The target was elongation factor 1-beta from Methanococcales.

Target sequence: MATVIAKIKAMPTSPEINKETLKESLKELVEKFGAKCRGVIDEPLAFGLYSVFIMVEMEEQEGGMDPIEEAMNALDDVESAEVVELSLV

Starting minibinder sequence: MLSREELERLFEFFKEQLDANERRLEDYFSMGDMESAGNLIRKAKRFFSYIFREIRENSGENRERAEEIIRELSERLRELVEKYERRKNQ

Backbone model:
């Protein structure tokens, strides 16, 4: 069974969303899906907005990262989330 | 104030965001998931309202280019909203 590592970019809906709270929420969500969070960082964008990048590790399975990505997009505080890098290890 | 270079980078960044939003919206349509589609549109409208205001307020000497960028991005957003409204009413 191959290990999948994904880098997921998440954008908050506004700059007022606390970045540390959002990072923790994303980590907890990933872990609820049985995946491991290998790291989470934020990068400033503009106008007080930031991007969050979370590195997700899980065993290859049906649907891949789709369920995690969709759950992130369903969060009220997330404007959008998408896999921006994907690799098999 | 935004430099011309920063303004162009933000333009590309937000074009990519709208492209991703469009692909996700189409996926929701194909699945019949109009609740998620509506949520996507609601979030995008709020997010880009904020973005357009900030670009305009921070445009400085690049106001003309900033207005062009805002017009293009808002046209793209309007197209997404109209696509959703049309599908919702079918």
């Amino acid at each position: 069974m191959a290990t999948v590592i994904a880098k997921i970019k998440a954008m908050p809906t506004s700059p007022e969303i606390n970045k540390e709270t959002l990072k923790e929420s994303l980590k907890e969500l990933v872990e609820k899906f049985g995946a491991k969070c290998r790291g989470v960082i934020d990068e400033p964008l503009a106008f007080g907005l930031y991007s969050v990048f979370i590195m997700v590790e899980m065993e290859e399975q049906e649907g891949g990262m789709d369920p995690i990505e969709e759950a992130m997009n369903a969060l009220d505080d997330v404007e959008s989330a998408e896999v921006v890098e994907l690799s098999l290890v | 104030m935004l430099s011309r270079e920063e303004l162009e980078r933000l333009f590309e960044f937000f074009k990519e965001q709208l492209d991703a939003n469009e692909r996700r919206l189409e996926d929701y349509f194909s699945m019949g998931d109009m609740e998620s589609a509506g949520n996507l549109i609601r979030k995008a409208k709020r997010f880009f309202s904020y973005i357009f205001r900030e670009i305009r307020e921070n445009s400085g000497e690049n106001r003309e280019r900033a207005e062009e960028i805002i017009r293009e991005l808002s046209e793209r957003l309007r197209e997404l909203v109209e696509k959703y409204e049309r599908r919702k009413n079918q």

Nothing was measured experimentally; all structures and binding effects were computational predictions.

The first design made the replacements F47D, Y50F and I55V in helix 2 of the starting binder, the initial reference. Binder F47 had rested on target M11, T13, L49 and E79. Y50 had touched target P15, F47 and L49 and hydrogen-bonded to the backbone of target F47, a residue I55 also contacted. The variant's predicted affinity, set against the reference, came out far behind. It could not be placed reliably on the target. Putting a charge on a largely nonpolar patch was a likely cause, though all three changes may have contributed.

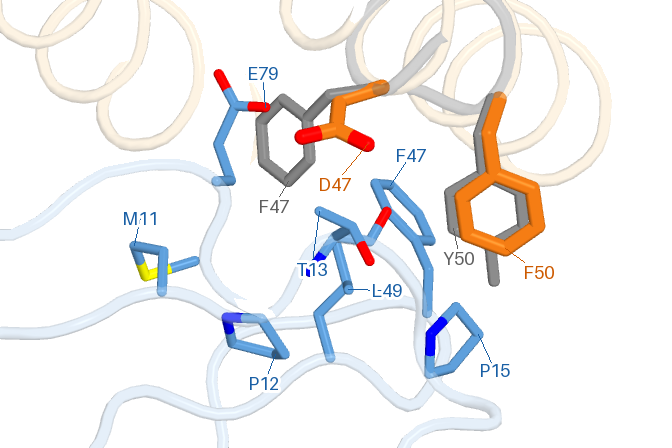
Y50F and F47D laid onto the earlier pose near target M11, F47 and L49, with old side chains gray, new ones orange and target residues blue. These views use one predicted model apiece and draw its polar contacts as dashes; the description keeps to bonds found in a majority of the models.

The next design combined N21T, E22T and E54Q. Binder N21 had grazed target E79 and S80, E22 had made no lasting contact, and E54 had leaned on target F47. Carrying these replacements, the binder was essentially unchanged in predicted binding, and they were not kept. Q54 still met target F47, neither threonine engaged the target, and binder Q17 lost its hydrogen bond to target S80. The original side chains apparently contributed little.

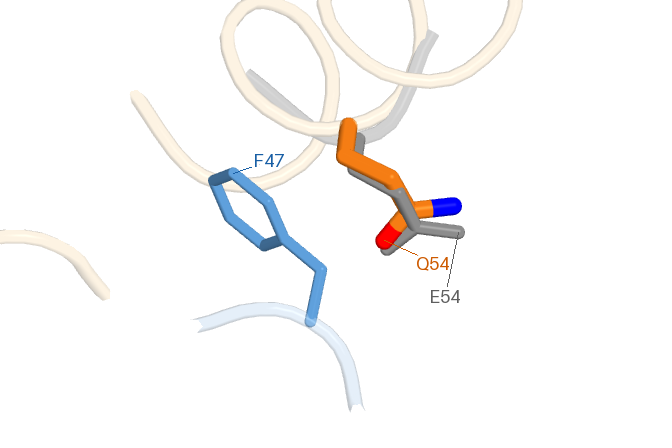
E54Q beside target F47.

E54R alone reversed the charge of the binder glutamate lying against target F47. Next to the reference, this variant was predicted to bind about equally well, so the reference stood. The arginine touched the same ring. Glutamate, glutamine and arginine all have a nonpolar stem, which probably mattered more here than charge.

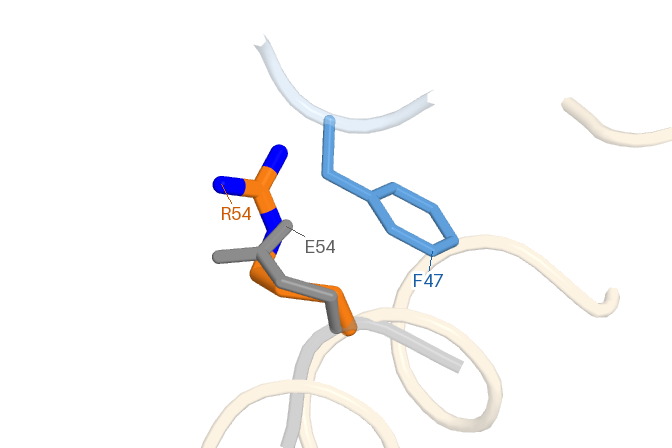
E54R beside target F47.

L10Y, R24K and Y28D came together in helix 1. Binder L10 had nestled against target L45, A46 and F47. R24 had formed salt bridges with target E69 and E70, touched N73 and hydrogen-bonded to the A81 backbone, while binder Y28 had hydrogen-bonded to target E70. The binder bearing these replacements was expected to stick less well than the reference. Y10 missed target L45, K24 kept only N73, and D28 had no stable partner. Lysine probably could not reproduce arginine's spread of hydrogen bonds, and a new salt bridge from binder R42 to target D76 seemingly did not offset the combined losses.

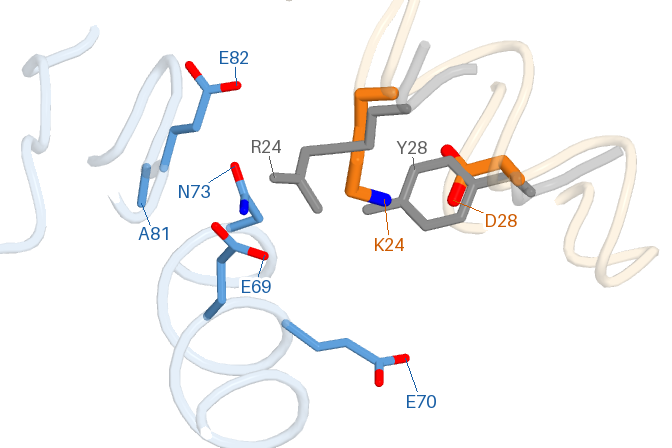
R24K and Y28D near target E69, E70, N73 and A81.

Another design introduced R24F, Y28F and E54Y. Binder R24 and Y28 had shared the acidic patch around target E70, and E54 had touched target F47. Following these replacements, modelled binding was much weaker. No dependable bound arrangement emerged. Since position 54 had tolerated other residues, the likelier cause was the loss of charge and hydrogen-bonding groups at 24 and 28.

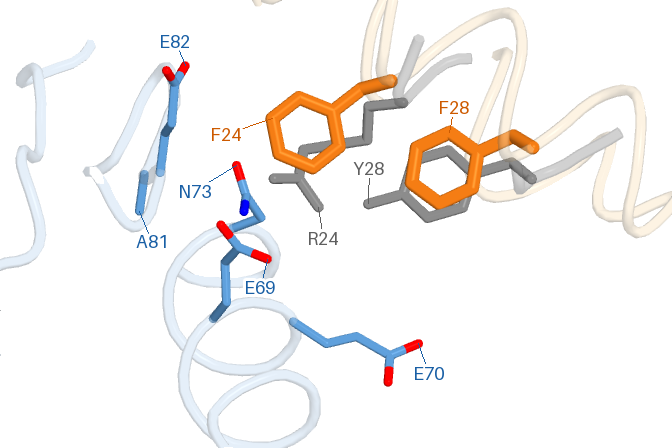
R24F and Y28F near target E69, E70 and N73.

L10R changed only the binder leucine that lay against target L45, A46 and F47. Its computed affinity fell far behind that of the reference. The binder had no reliable placement, plausibly because this nonpolar stretch offered nothing to compensate for burying a charge.

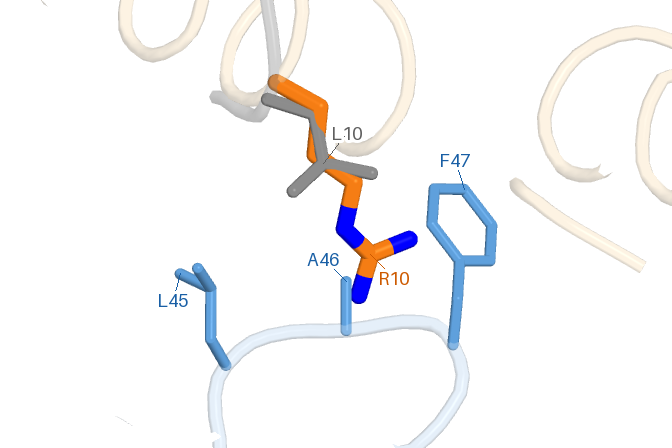
L10R near target L45, A46 and F47.

R23Y, F47K and I51Y were tried together. Binder R23 had brushed target E82, binder F47 had covered target M11, T13, L49 and E79, and I51 had just reached target F47 and L49. With these replacements, the binder was impaired in predicted binding relative to the reference. It shifted on the target, with Y51 against target F47 and L49 and Y23 unengaged. K47 formed a salt bridge with target E79 but gave up the ring's other contacts, probably a poor exchange.

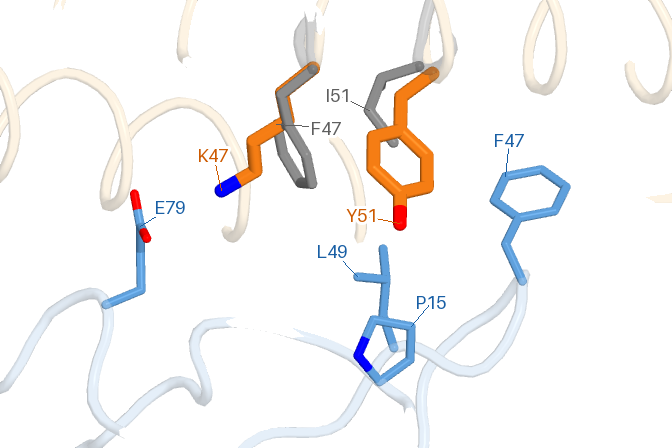
F47K and I51Y near target P15, F47, L49 and E79, with the old binder laid onto the new pose.

The following design carried Q17E, N39R and E54R. Binder Q17 had hydrogen-bonded to target K9 and S80, N39 had skimmed target N73, and E54 had touched target F47. Compared with the reference, the variant was predicted to bind better, and it became the new reference with all three replacements carried forward. E17 made a salt bridge with target K9 and kept the bond to S80. R39 paired with target E70 and rested on A74, while R54 stayed on target F47. Because E54R alone had been neutral, the gain probably came from one or both new charge pairs.

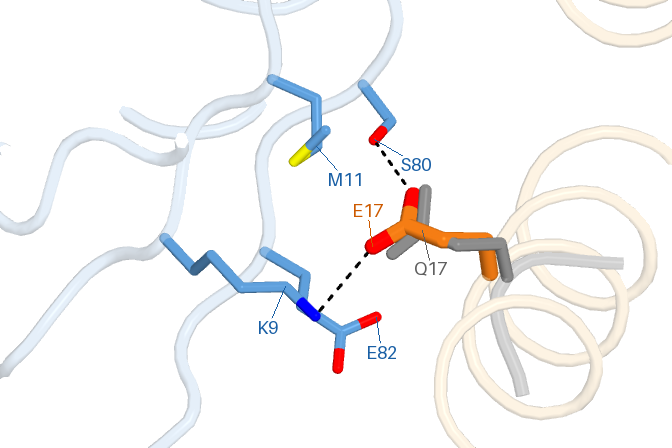
Q17E near target K9, M11, S80 and E82.

F47N replaced the binder ring that sat on target M11, T13, L49 and E79. The binder bearing it was predicted to stick far worse than the reference. N47 touched only target E79, although binder A44 gained a backbone hydrogen bond to that residue. This single change suggested that the patch needed a large nonpolar surface, which a small amide could not supply.

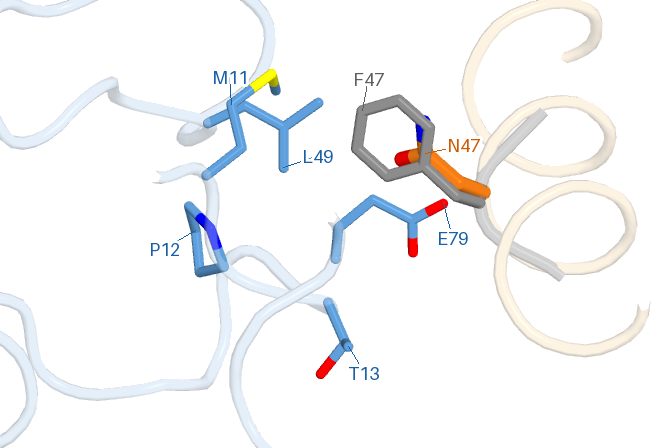
Binder F47N near target M11, T13, L49 and E79.

L10P, F14V and E17D altered helix 1. Binder L10 had contacted target L45, A46 and F47, F14 had also met L45, and E17 had engaged target K9 and S80. After these replacements, the binder held the target more weakly in the prediction. Neither P10 nor V14 reached target L45. D17 kept the bond to target S80, but lost K9 and sat near the similarly charged E79. The shorter side chains probably lacked reach, and proline may also have strained the helix.

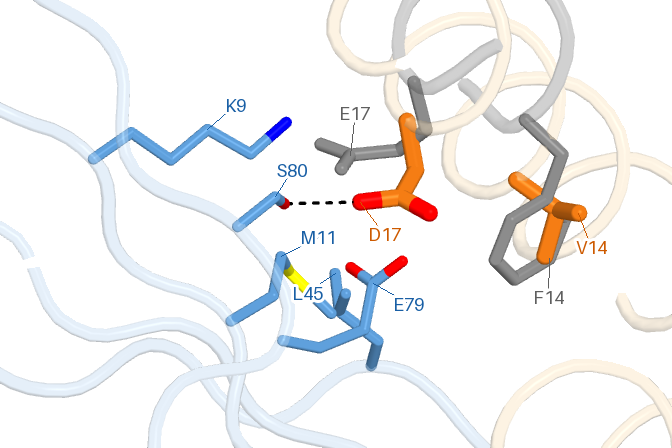
E17D and F14V near target K9, L45, E79 and S80.

A20R enlarged a binder residue that had only grazed target E82. Set against the reference, its predicted affinity came out behind. R20 made a salt bridge with target E82 but lay close to the positive K9. Binder R24 also lost its packing against target E69, and R39 its salt bridge with target E70. Repulsion and these losses probably outweighed the new pair.

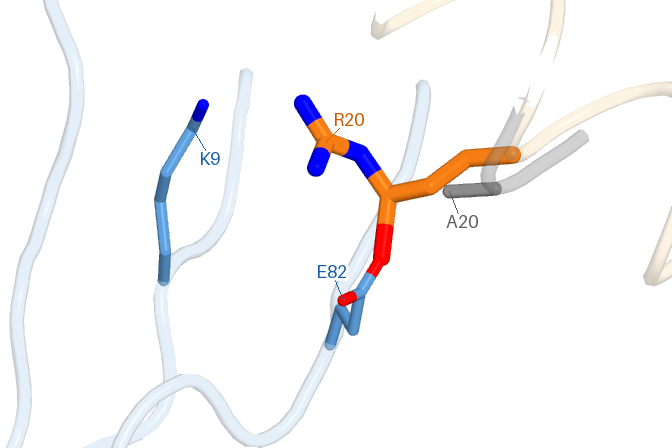
A20R near target K9 and E82.

A further design combined L10F, F47M and I51L. Binder L10 had lain along target L45, A46 and F47, binder F47 had covered the patch around target M11, and I51 had touched target L49. Carrying the three, the binder was severely impaired in computed binding. F10 lost target F47, M47 retained only target E79, and L51 met target F47 instead of L49. The effects could not be separated, but nonpolar character without the matching shape seemed insufficient.

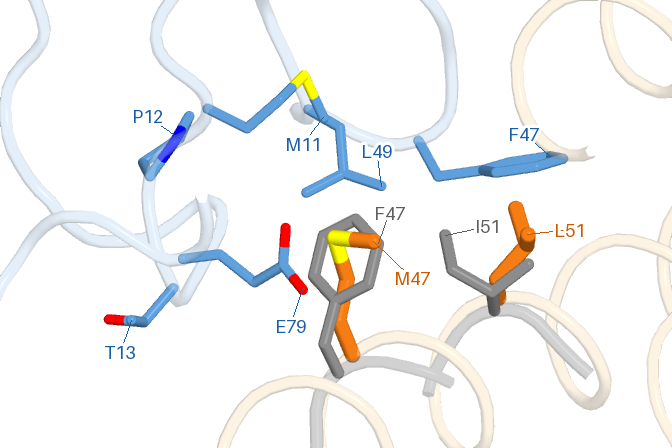
Binder F47M and I51L near target M11, F47, L49 and E79.

N21E changed a binder asparagine that had lightly touched target E79 and S80. Next to the reference, the variant was modelled to bind about equally well, and it was not kept. E21 lay near the like charge of target E79, and binder K43 lost contact with target D76. Solvent may have softened the repulsion at this loosely engaged position.

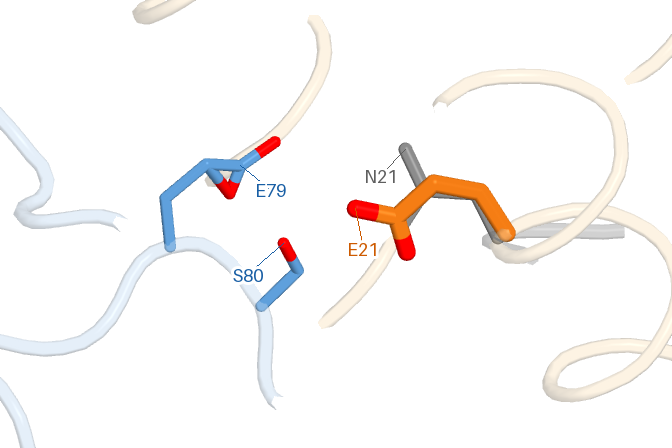
N21E near target E79 and S80.

L2P, Y28W and I55E came next. Binder L2, in a loop, and I55, in helix 2, had both touched target F47, while Y28 had hydrogen-bonded to target E70. This binder was expected to stick much less well than the reference. P2 left the target, W28 scarcely reached E70, and binder R39 lost target E70 and A74. E55 remained against target F47. The bulkier ring may have disturbed the acidic patch while the other replacements thinned the nonpolar cover around target F47.

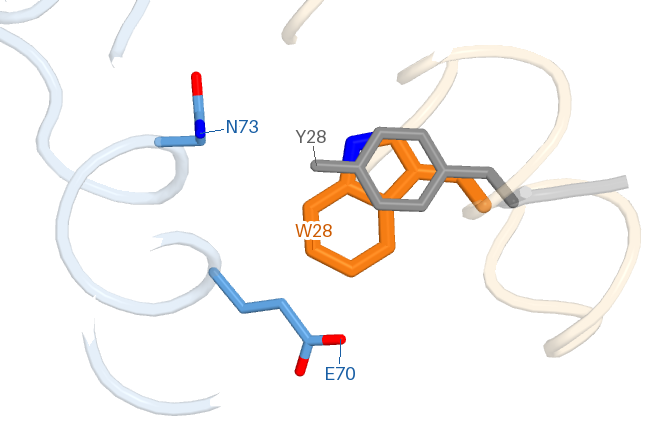
Y28W near target E70 and N73.

I51V removed one carbon from a helix 2 side chain that had rested on target L49. Following this replacement, the binder was predicted to bind more strongly, and it became the reference. V51 only brushed target F47 and L49, so its contacts did not explain the gain. A smaller residue may have let its neighbours settle more comfortably.

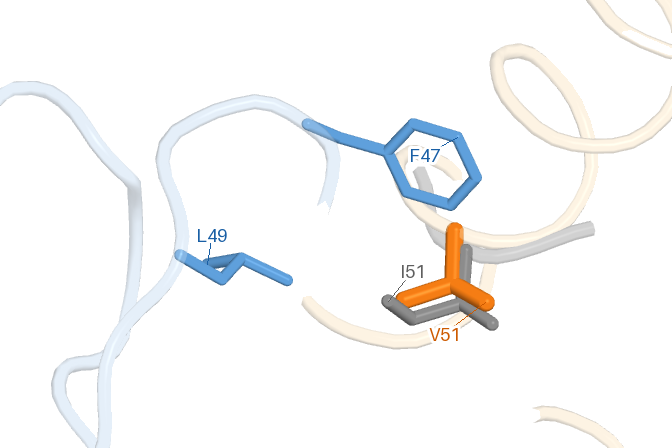
I51V near target F47 and L49.

F14L, F47K and R54K were then combined. Binder F14 had touched target L45, binder F47 had covered target M11, L49 and E79, and R54 had leaned on target F47. The variant's computed affinity came out far behind the reference. L14 made no lasting contact, whereas K54 stayed on target F47. K47 paired with target E79 but left M11 and L49. Losing the two aromatic rings was the likely cost, though their shares were not separated.

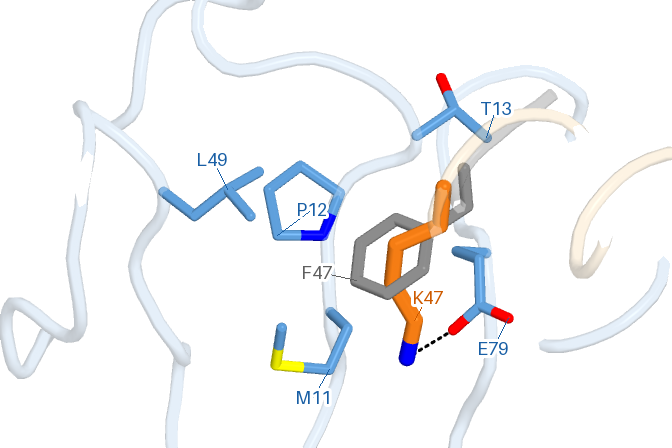
Binder F47K near target M11, T13, L49 and E79.

The best design overall carried Q17E, N39R, I51V and E54R. It had a confidently modelled interface and was predicted to bind far better than the starting binder.

Final sequence: MLSREELERLFEFFKEELDANERRLEDYFSMGDMESAGRLIRKAKRFFSYVFRRIRENSGENRERAEEIIRELSERLRELVEKYERRKNQ

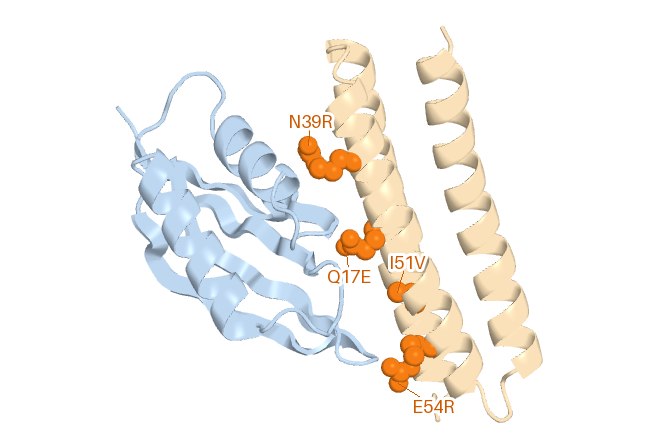
The whole final complex, with the target pale blue, the binder pale orange and side chains that differ from the start as orange spheres.

The predictions favored a binder with closely fitted nonpolar contacts flanked by complementary charges. Binder position 47 did best as phenylalanine against target M11 and L49, and position 10 as leucine against target L45, A46 and F47; single replacements supported both. The best design also kept F13 and F14 on target L45, surrounded target F47 with L2, Y50, R54, I55 and N58, and used the smaller valine at 51.

Among polar contacts, the predictions favored glutamate at binder 17 to reach target K9, with arginines at 24 and 39 and tyrosine at 28 around target E69 and E70, although that evidence came from combined replacements. Binder K43 hydrogen-bonded to the target backbone at N73, L75 and V78 but was never varied, and binder positions 21, 22 and 54 tolerated the changes tried. The predictions disfavored charged or small polar residues at 10 and 47, arginine at 20 beside target K9, and designs that shrank position 14 or traded a fitted aromatic ring for a salt bridge.